# Editing a nanobody against an SseB N-terminal domain protein

The starting design is a 113-residue nanobody modelled against an SseB protein N-terminal domain-containing protein from Microbacteriaceae.

Target: MARPAPAFPKTYANRPLRTALEAFAAHPDESTLEAMLDAMTRGGLVIDLTGTTDAGDPQARTILSTDGRQILPLFTSVTELRAAVPPAARKAVRATILPAPIALRLVEGGDIVAVQFDAGSIAQIVTRPFVDRALARLSPDGE

Starting design: EVQLVESGGGVVQPGGSLRLSCVASRITSRSVAMAWYRQTPGNQRDWLATIYGDGHVFYADSVKGRFTVSRDNAKNTVYLQMNSLRPEDTALYYCRDKIRDYWGQGTLVTVSS

Backbone model:
């Protein structure tokens, strides 16, 4: 590609991933799993930056699992992020949209054990080994 | 085991410019979020900017317009271009891998007439 990577507009939706998430939720098997893993690394993913900041430093918000380990919420659209937030808090939402491989590799920080896609609707958990498996499908150069 | 090394610090007069570099080594993949901080004597480290793997940058209000961050992913290097330097920019400047939580040892910038 000779052009700079395009920014994702605020109206962006990762429809291929959403479709794959829905298919896996409806009929979980090897075929739907593989389709979901493939779709996870394409397009963009929405990151919730409403978390704690050190003097304005943006930070991806994580949530705690029942054993105290971290889960990284990711979203197929800003609409899905807003659906996961109580109505009273929606005005405070800060978000960015990153290329999916960059967003997924945020799991490399801290003690993050899973991602959760579209927590306000499908709420699909994908554990760290499957996130790693999806990333392994990418070439060493990424993209 | 990751090592971050800052360089490019030095002594400059007010109004001058410097470009700092932060080279990452001994990693299996590119860091997807790198940040610059600075620390003056007796104070906490101040966040200056964060750059993501795709080039998105967030700046602290205190440096917006004067400092620019960029990255060269092929060289695992992040840059901090500092323009219109002031005496209050005198500090030890650090880079950080925000995801793996690695810090460099810092490079000293002194702005003095």
């Amino acid at each position: 590609m000779a052009r700079p990577a395009p920014a994702f507009p605020k109206t962006y939706a990762n429809r291929p991933l959403r479709t794959a998430l829905e298919a896996f939720a409806a009929h979980p098997d090897e075929s739907t799993l593989e389709a979901m893993l493939d779709a996870m690394t394409r397009g963009g993913l929405v990151i919730d930056l409403t978390g704690t900041t050190d003097a304005g430093d943006p930070q991806a918000r994580t949530i705690l699992s029942t054993d105290g380990r971290q889960i990284l919420p990711l979203f197929t659209s800003v609409t899905e992020l807003r659906a996961a937030v109580p109505p009273a808090a929606r005005k405070a939402v800060r978000a960015t949209i990153l290329p999916a491989p960059i967003a997924l590799r945020l799991v490399e920080g801290g003690d993050i054990v899973a991602v959760q896609f579209d927590a306000g609707s499908i709420a699909q958990i994908v554990t760290r080994p499957f996130v790693d498996r999806a990333l392994a499908r990418l070439s060493p150069d990424g993209e | 085991e990751v090592q971050l090394v800052e360089s490019g610090g030095g002594v400059v007069q007010p109004g001058g410019s410097l470009r700092l570099s932060c080279v990452a080594s001994r990693i299996t993949s590119r860091s997807v979020a790198m940040a610059w901080y600075r620390q003056t004597p007796g104070n906490q480290r101040d966040w200056l900017a964060t750059i993501y793997g795709d080039g998105h940058v967030f700046y602290a209000d205190s440096v917006k317009g004067r400092f620019t961050v960029s990255r060269d992913n092929a060289k695992n290097t992040v840059y901090l271009q500092m323009n219109s330097l002031r005496p209050e920019d005198t500090a030890l400047y650090y880079c950080r891998d925000k995801i793996r939580d690695y810090w460099g040892q810092g490079t000293l910038v002194t702005v003095s007439s």

Numbering runs sequentially along each chain, not by an antibody scheme. All structures and binding effects here are computed, not measured.

The binder's Tyr37, Trp47, Thr50 and Lys98 gather around Asp57 in a target loop. Its Tyr52 rests on the target's strand residue Leu98, while CDR1 and CDR3 meet the helical stretch from Ile102 to Glu108.

## 1. Positions 29 and 53

The binder's Ser29 hydrogen-bonds to target Arg105, and Gly53 grazes target Ile102. True or false: with serine 29 to aspartate and glycine 53 to isoleucine, predicted binding falls below the starting design's?

True, it falls, and the edits are dropped. The variant has no reliable placement on the target. Isoleucine may crowd the helix, but either edit could be responsible.

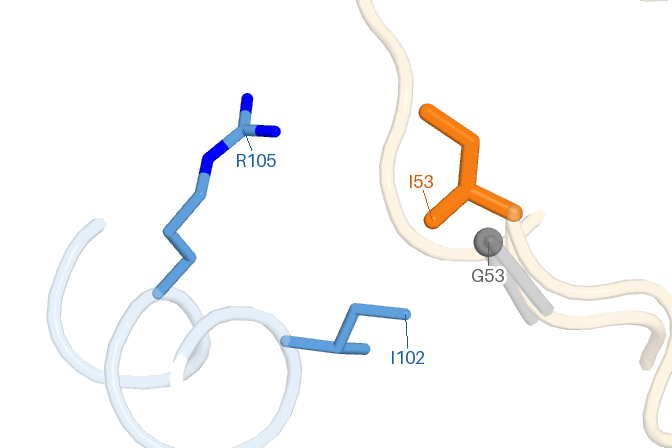
Glycine 53 to isoleucine near target Ile102 and Arg105, with the old side chain gray, the new one orange and target residues blue. In every panel, a dashed line is a polar contact in that particular model; the text follows the consensus of the predictions, so the two can differ.

## 2. Positions 99 and 100

The binder's Ile99 lies against target Leu106 and Glu108. Its Arg100 forms a salt bridge with Glu108 but sits near the like-charged Arg105. Are isoleucine 99 to phenylalanine and arginine 100 to tyrosine predicted to strengthen or weaken binding?

They are predicted to weaken it greatly, and neither is kept. The pose is uncertain, though added bulk and loss of the salt bridge are plausible causes.

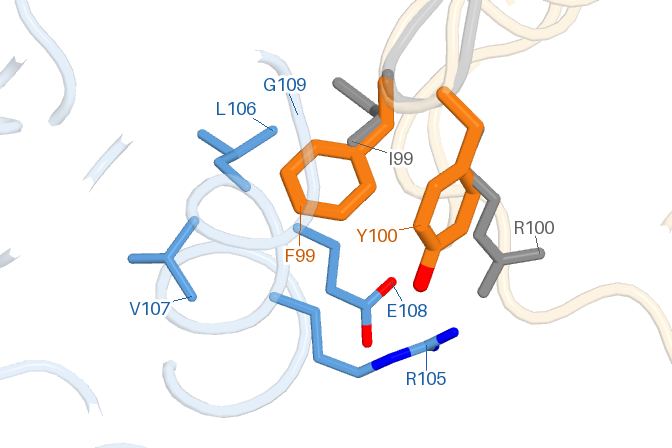
Isoleucine 99 to phenylalanine and arginine 100 to tyrosine, laid onto the earlier pose beside target Arg105, Leu106 and Glu108.

## 3. Position 58

The binder's Phe58 rests on target Leu49. Suppose it takes the edit phenylalanine 58 to tryptophan. Would predicted binding be poorer?

No, about as good as before, so the starting design stays. The larger ring also reaches target Arg94 and Thr96, but binder Ser29 and Arg30 lose their hydrogen bonds to Arg105. Gains and losses may cancel.

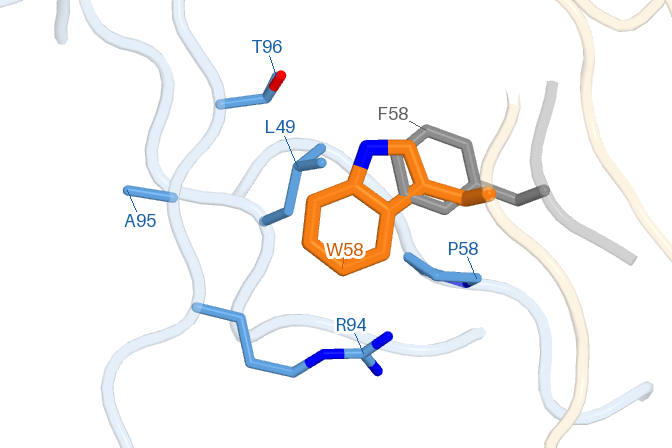
Phenylalanine 58 to tryptophan near target Leu49, Arg94 and Thr96.

## 4. Position 54

The binder's Asp54 sits against target Pro99 and Ile102. Compared with the best design so far, does aspartate 54 to asparagine improve predicted binding?

No, it is on a par, and the edit is set aside. Asparagine still meets Pro99 but leaves Ile102. The negative charge seems dispensable beside these nonpolar residues.

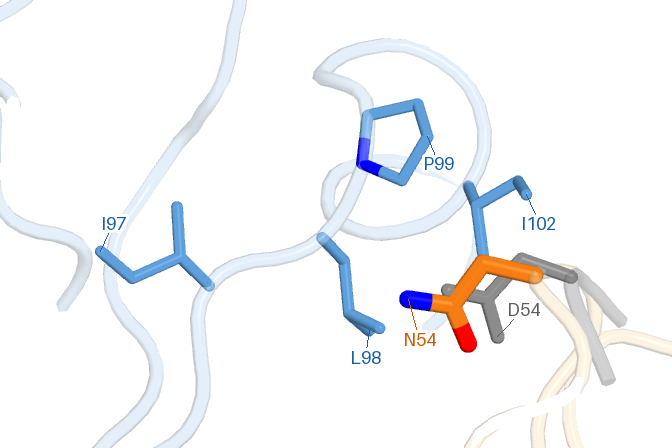
Aspartate 54 to asparagine near target Pro99 and Ile102.

## 5. Positions 29, 32, 54 and 98

In the binder, Ser29 bonds to target Arg105, Val32 touches Ile102 and Arg105, and Asp54 touches Pro99 and Ile102. Lys98 forms a salt bridge with target Asp57 and bonds to Pro58's backbone. True or false: serine 29 to histidine, valine 32 to isoleucine, aspartate 54 to glycine and lysine 98 to phenylalanine make a weaker predicted binder?

True, far weaker, and all are discarded. No dependable pose emerges. Phenylalanine cannot replace lysine's polar bonds, which makes it a suspect, though no edit is isolated.

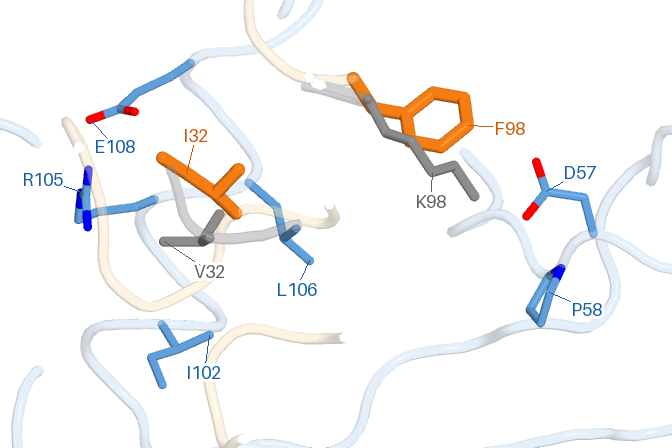
Lysine 98 to phenylalanine and valine 32 to isoleucine, laid onto the earlier pose with target Asp57, Pro58, Ile102 and Arg105.

## 6. Position 99

The binder's Ile99 contacts target Leu106 and Glu108. True or false: with isoleucine 99 to histidine, the binder is no longer predicted to bind as well?

True, predicted binding drops sharply, so isoleucine stays. The modelled placement is unreliable, but a flat, polar ring probably suits Leu106 less than a branched hydrocarbon does.

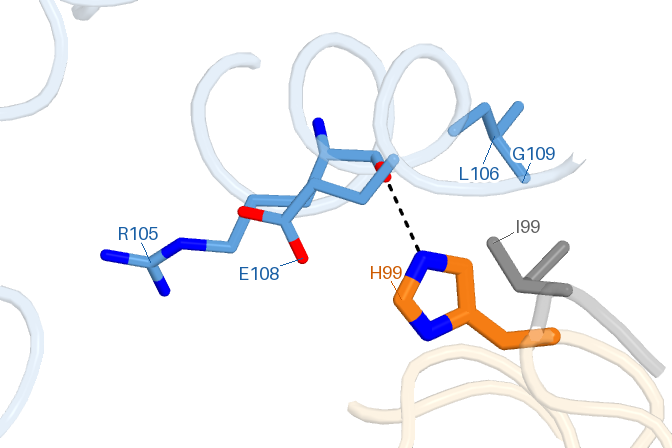
Isoleucine 99 to histidine near target Leu106 and Glu108.

## 7. Positions 30 and 99

The binder's Arg30 bonds through its backbone to target Arg105 and also bonds to Asp141's backbone, while Ile99 meets Leu106 and Glu108. Are arginine 30 to glutamate and isoleucine 99 to asparagine predicted to strengthen or weaken binding?

They are predicted to weaken it and are dropped. The pose is again doubtful. A polar residue at 99 may be unwelcome, though the charge reversal could also contribute.

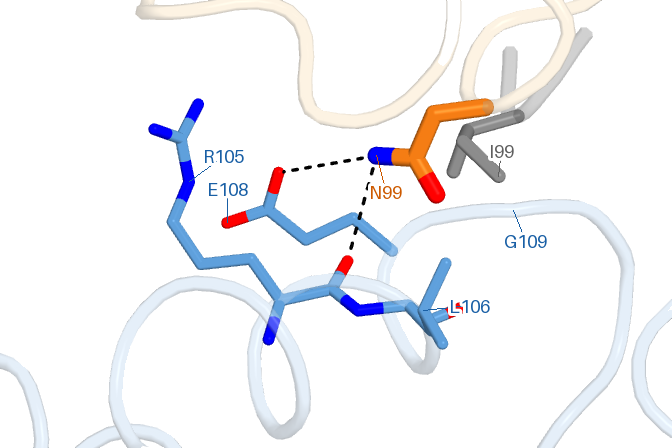
Isoleucine 99 to asparagine near target Leu106 and Glu108.

## 8. Positions 53, 54, 55 and 99

The binder's Gly53 grazes target Ile102, Asp54 meets Pro99 and Ile102, Gly55 has no lasting contact, and Ile99 meets Leu106 and Glu108. Suppose we make glycine 53 to serine, aspartate 54 to glutamate, glycine 55 to asparagine and isoleucine 99 to valine. Would predicted binding be poorer?

No, better, and this becomes the best design so far. Ser53 brushes target Ala5 and Ile102, Glu54 brushes Pro4, and Val99 keeps only Glu108. Binder Asn55 and His56 gain hydrogen bonds to the backbones of target Ala5 and Ile97, respectively, which may explain the improvement.

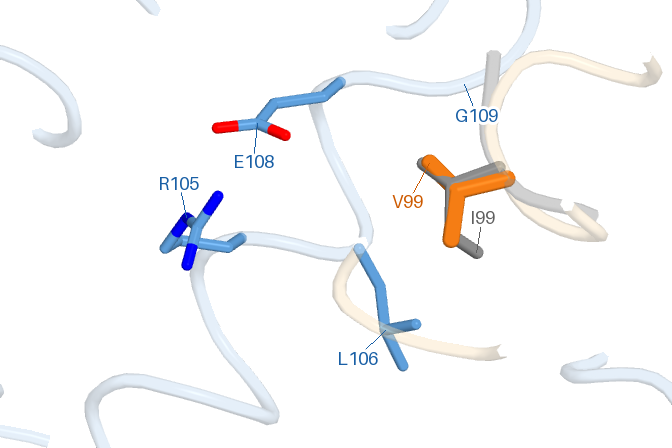
Isoleucine 99 to valine near target Leu106 and Glu108.

## 9. Position 53

The binder's Ser53 lightly touches target Ala5 and Ile102. Compared with the best design so far, does serine 53 to glycine improve predicted binding?

Yes, and it is carried forward. Glycine only skims Ile102, but binder Tyr52 now reaches target Leu106 and bonds to Pro58's backbone, while Lys98 bonds to Gln59. Having no side chain here may let the loop settle closer.

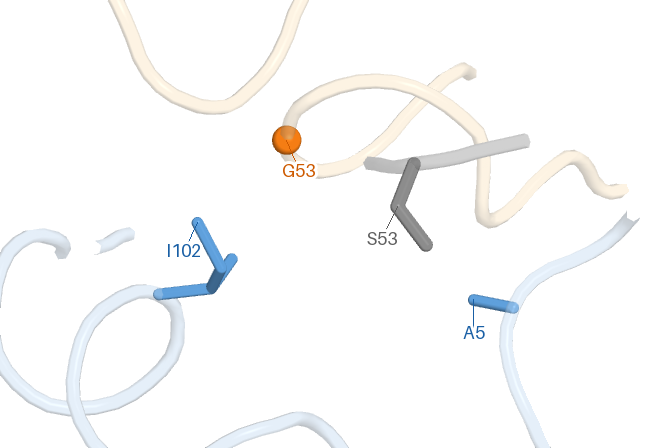
Serine 53 to glycine near target Ala5 and Ile102.

## 10. Position 99

The binder's Val99 rests against target Glu108. True or false: valine 99 to isoleucine makes a weaker predicted binder?

False, it makes a stronger one and is kept. The extra carbon restores contact with target Leu106, apparently outweighing loss of the bond from binder Lys98 to Gln59. Only Glu54 and Asn55 now differ from the start, so the gain over it belongs to one or both.

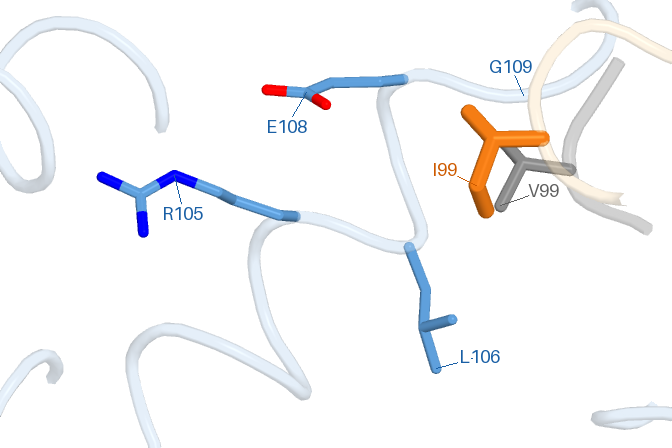
Valine 99 to isoleucine near target Leu106 and Glu108.

## 11. Positions 58 and 99

The binder's Phe58 now covers target Leu49, Pro58 and Thr96, and Ile99 meets Leu106 and Glu108. True or false: with phenylalanine 58 to arginine and isoleucine 99 to leucine, predicted binding no longer matches the best design so far?

True, it is much worse, and both are dropped. Arg58 retains only Leu49, and Leu99 trades Glu108 for Gly109. Binder Arg30 regains its backbone bond to Arg105, but Trp47 and Thr50 lose their bonds to target Asp57, and Tyr52 its bond to Pro58. Either the charge or the altered branching could have loosened the fit.

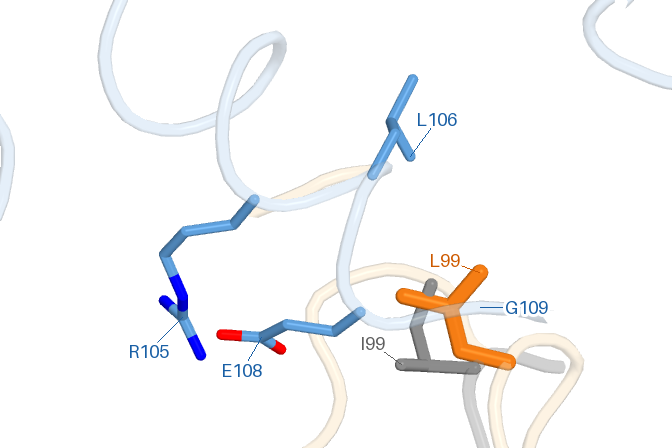
Isoleucine 99 to leucine near target Leu106, Glu108 and Gly109.

## 12. Positions 50 and 58

The binder's Thr50 hydrogen-bonds to target Asp57, and Phe58 covers Leu49, Pro58 and Thr96. Are threonine 50 to isoleucine and phenylalanine 58 to leucine predicted to strengthen or weaken binding?

They are predicted to strengthen it, and both are carried forward. Ile50 lies against target Pro58, while Leu58 only brushes the old ring's partners. Binder Arg30, His56 and Lys98 gain bonds to target Arg105, Thr96 and Gln59, respectively. Trp47 and Tyr52 lose their bonds to the target loop, and His56 leaves Pro99. Nonpolar contact with Pro58 may help, but the edits cannot be separated.

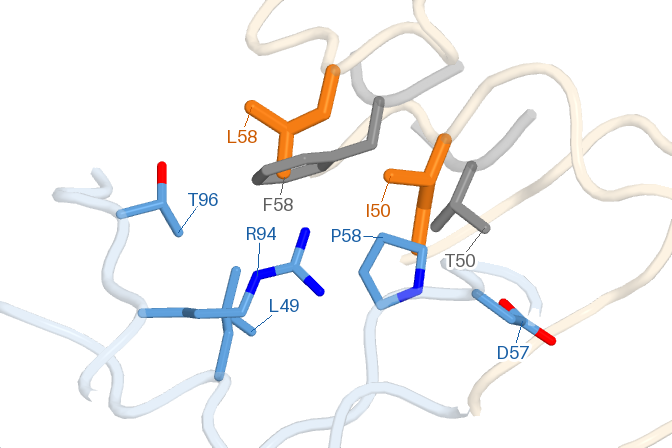
Threonine 50 to isoleucine and phenylalanine 58 to leucine near target Leu49, Asp57, Pro58 and Thr96.

## 13. Positions 30, 53, 58 and 99

The binder's Arg30 backbone bonds to target Arg105, Gly53 skims Ile102, Leu58 brushes Leu49, Pro58 and Thr96, and Ile99 meets Leu106 and Glu108. Suppose we make arginine 30 to isoleucine, glycine 53 to valine, leucine 58 to valine and isoleucine 99 to arginine. Would predicted binding be poorer?

Yes, far poorer, and none is kept. Without a trustworthy pose the cause is open, though positions 53 and 99 have both proved sensitive to single edits.

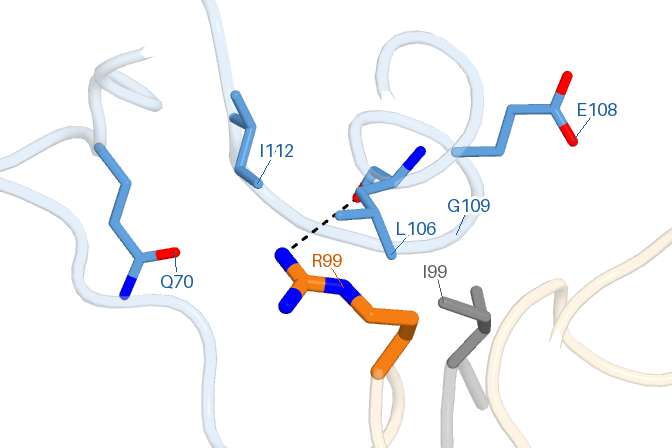
Isoleucine 99 to arginine near target Leu106, Glu108 and Ile112.

## 14. Position 32

The binder's Val32 nestles against target Ile102, Arg105 and Leu106. Compared with the best design so far, does valine 32 to phenylalanine improve predicted binding?

No, it declines steeply, so valine stays. Phenylalanine keeps Ile102 and Arg105, but it loses Leu106, as do binder Tyr52 and Ile99. Arg30's backbone bond to Arg105 also goes. The ring probably props the binder away from the helix.

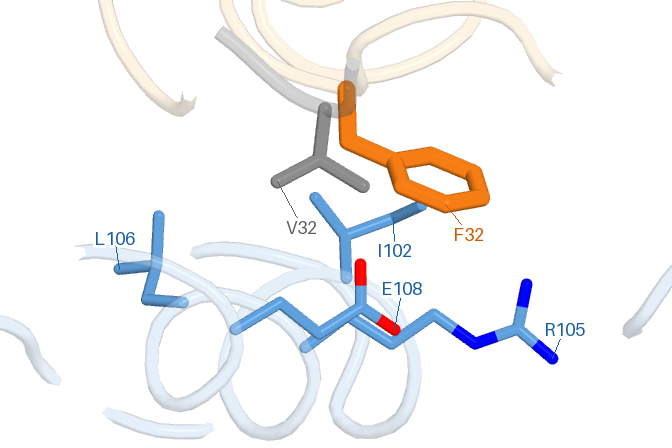
Valine 32 to phenylalanine near target Ile102, Arg105 and Leu106.

## 15. Positions 29, 52, 58 and 96

The binder's Ser29 grazes target Arg105, Tyr52 rests on Leu98 and Leu106, Leu58 brushes Leu49, Pro58 and Thr96, and Arg96 forms a salt bridge with Asp57. True or false: serine 29 to aspartate, tyrosine 52 to histidine, leucine 58 to tyrosine and arginine 96 to proline make a weaker predicted binder?

True, much weaker, and all are discarded. The variant has no convincing pose. Proline removes the salt bridge and may distort the strand leading into CDR3, but the other edits could share the blame.

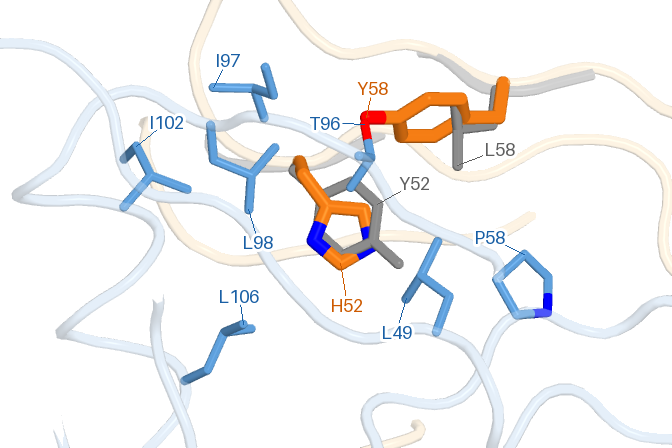
Tyrosine 52 to histidine and leucine 58 to tyrosine, laid onto the earlier pose near target Leu49, Thr96, Leu98 and Leu106.

## The resulting design

Variant 12 is the best overall, with a confidently modelled interface and far better predicted binding than the start. It carries threonine 50 to isoleucine, aspartate 54 to glutamate, glycine 55 to asparagine and phenylalanine 58 to leucine.

Final design: EVQLVESGGGVVQPGGSLRLSCVASRITSRSVAMAWYRQTPGNQRDWLAIIYGENHVLYADSVKGRFTVSRDNAKNTVYLQMNSLRPEDTALYYCRDKIRDYWGQGTLVTVSS

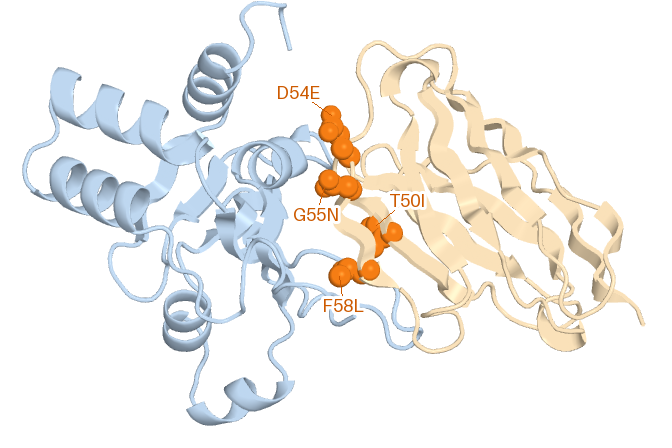
The final complex, with the target pale blue, the binder pale orange and side chains that differ from the start as orange spheres.

## What does this target want from a binder?

On the target's helix, the predictions favor compact, branched hydrocarbons around Leu106: binder Val32 and Ile99. They also favor glycine at 53, beside target Ile102. Binder Tyr52 spans target Leu98 and Leu106, His56 bonds to Thr96, and Arg30's backbone holds Arg105.

At the target's loop, the favored design meets Asp57 with positive Arg96 and Lys98 and the hydroxyl of Tyr37, while Trp47 and Ile50 cover Pro58. Ile50 with Leu58, and Glu54 with Asn55, are supported only as pairs.

The predictions argue against a bulky ring at binder position 32, even a small side chain at 53, and histidine or the shorter valine at 99. Removing the positive partners of target Asp57 or Glu108 also looks risky, though that evidence comes only from combined edits.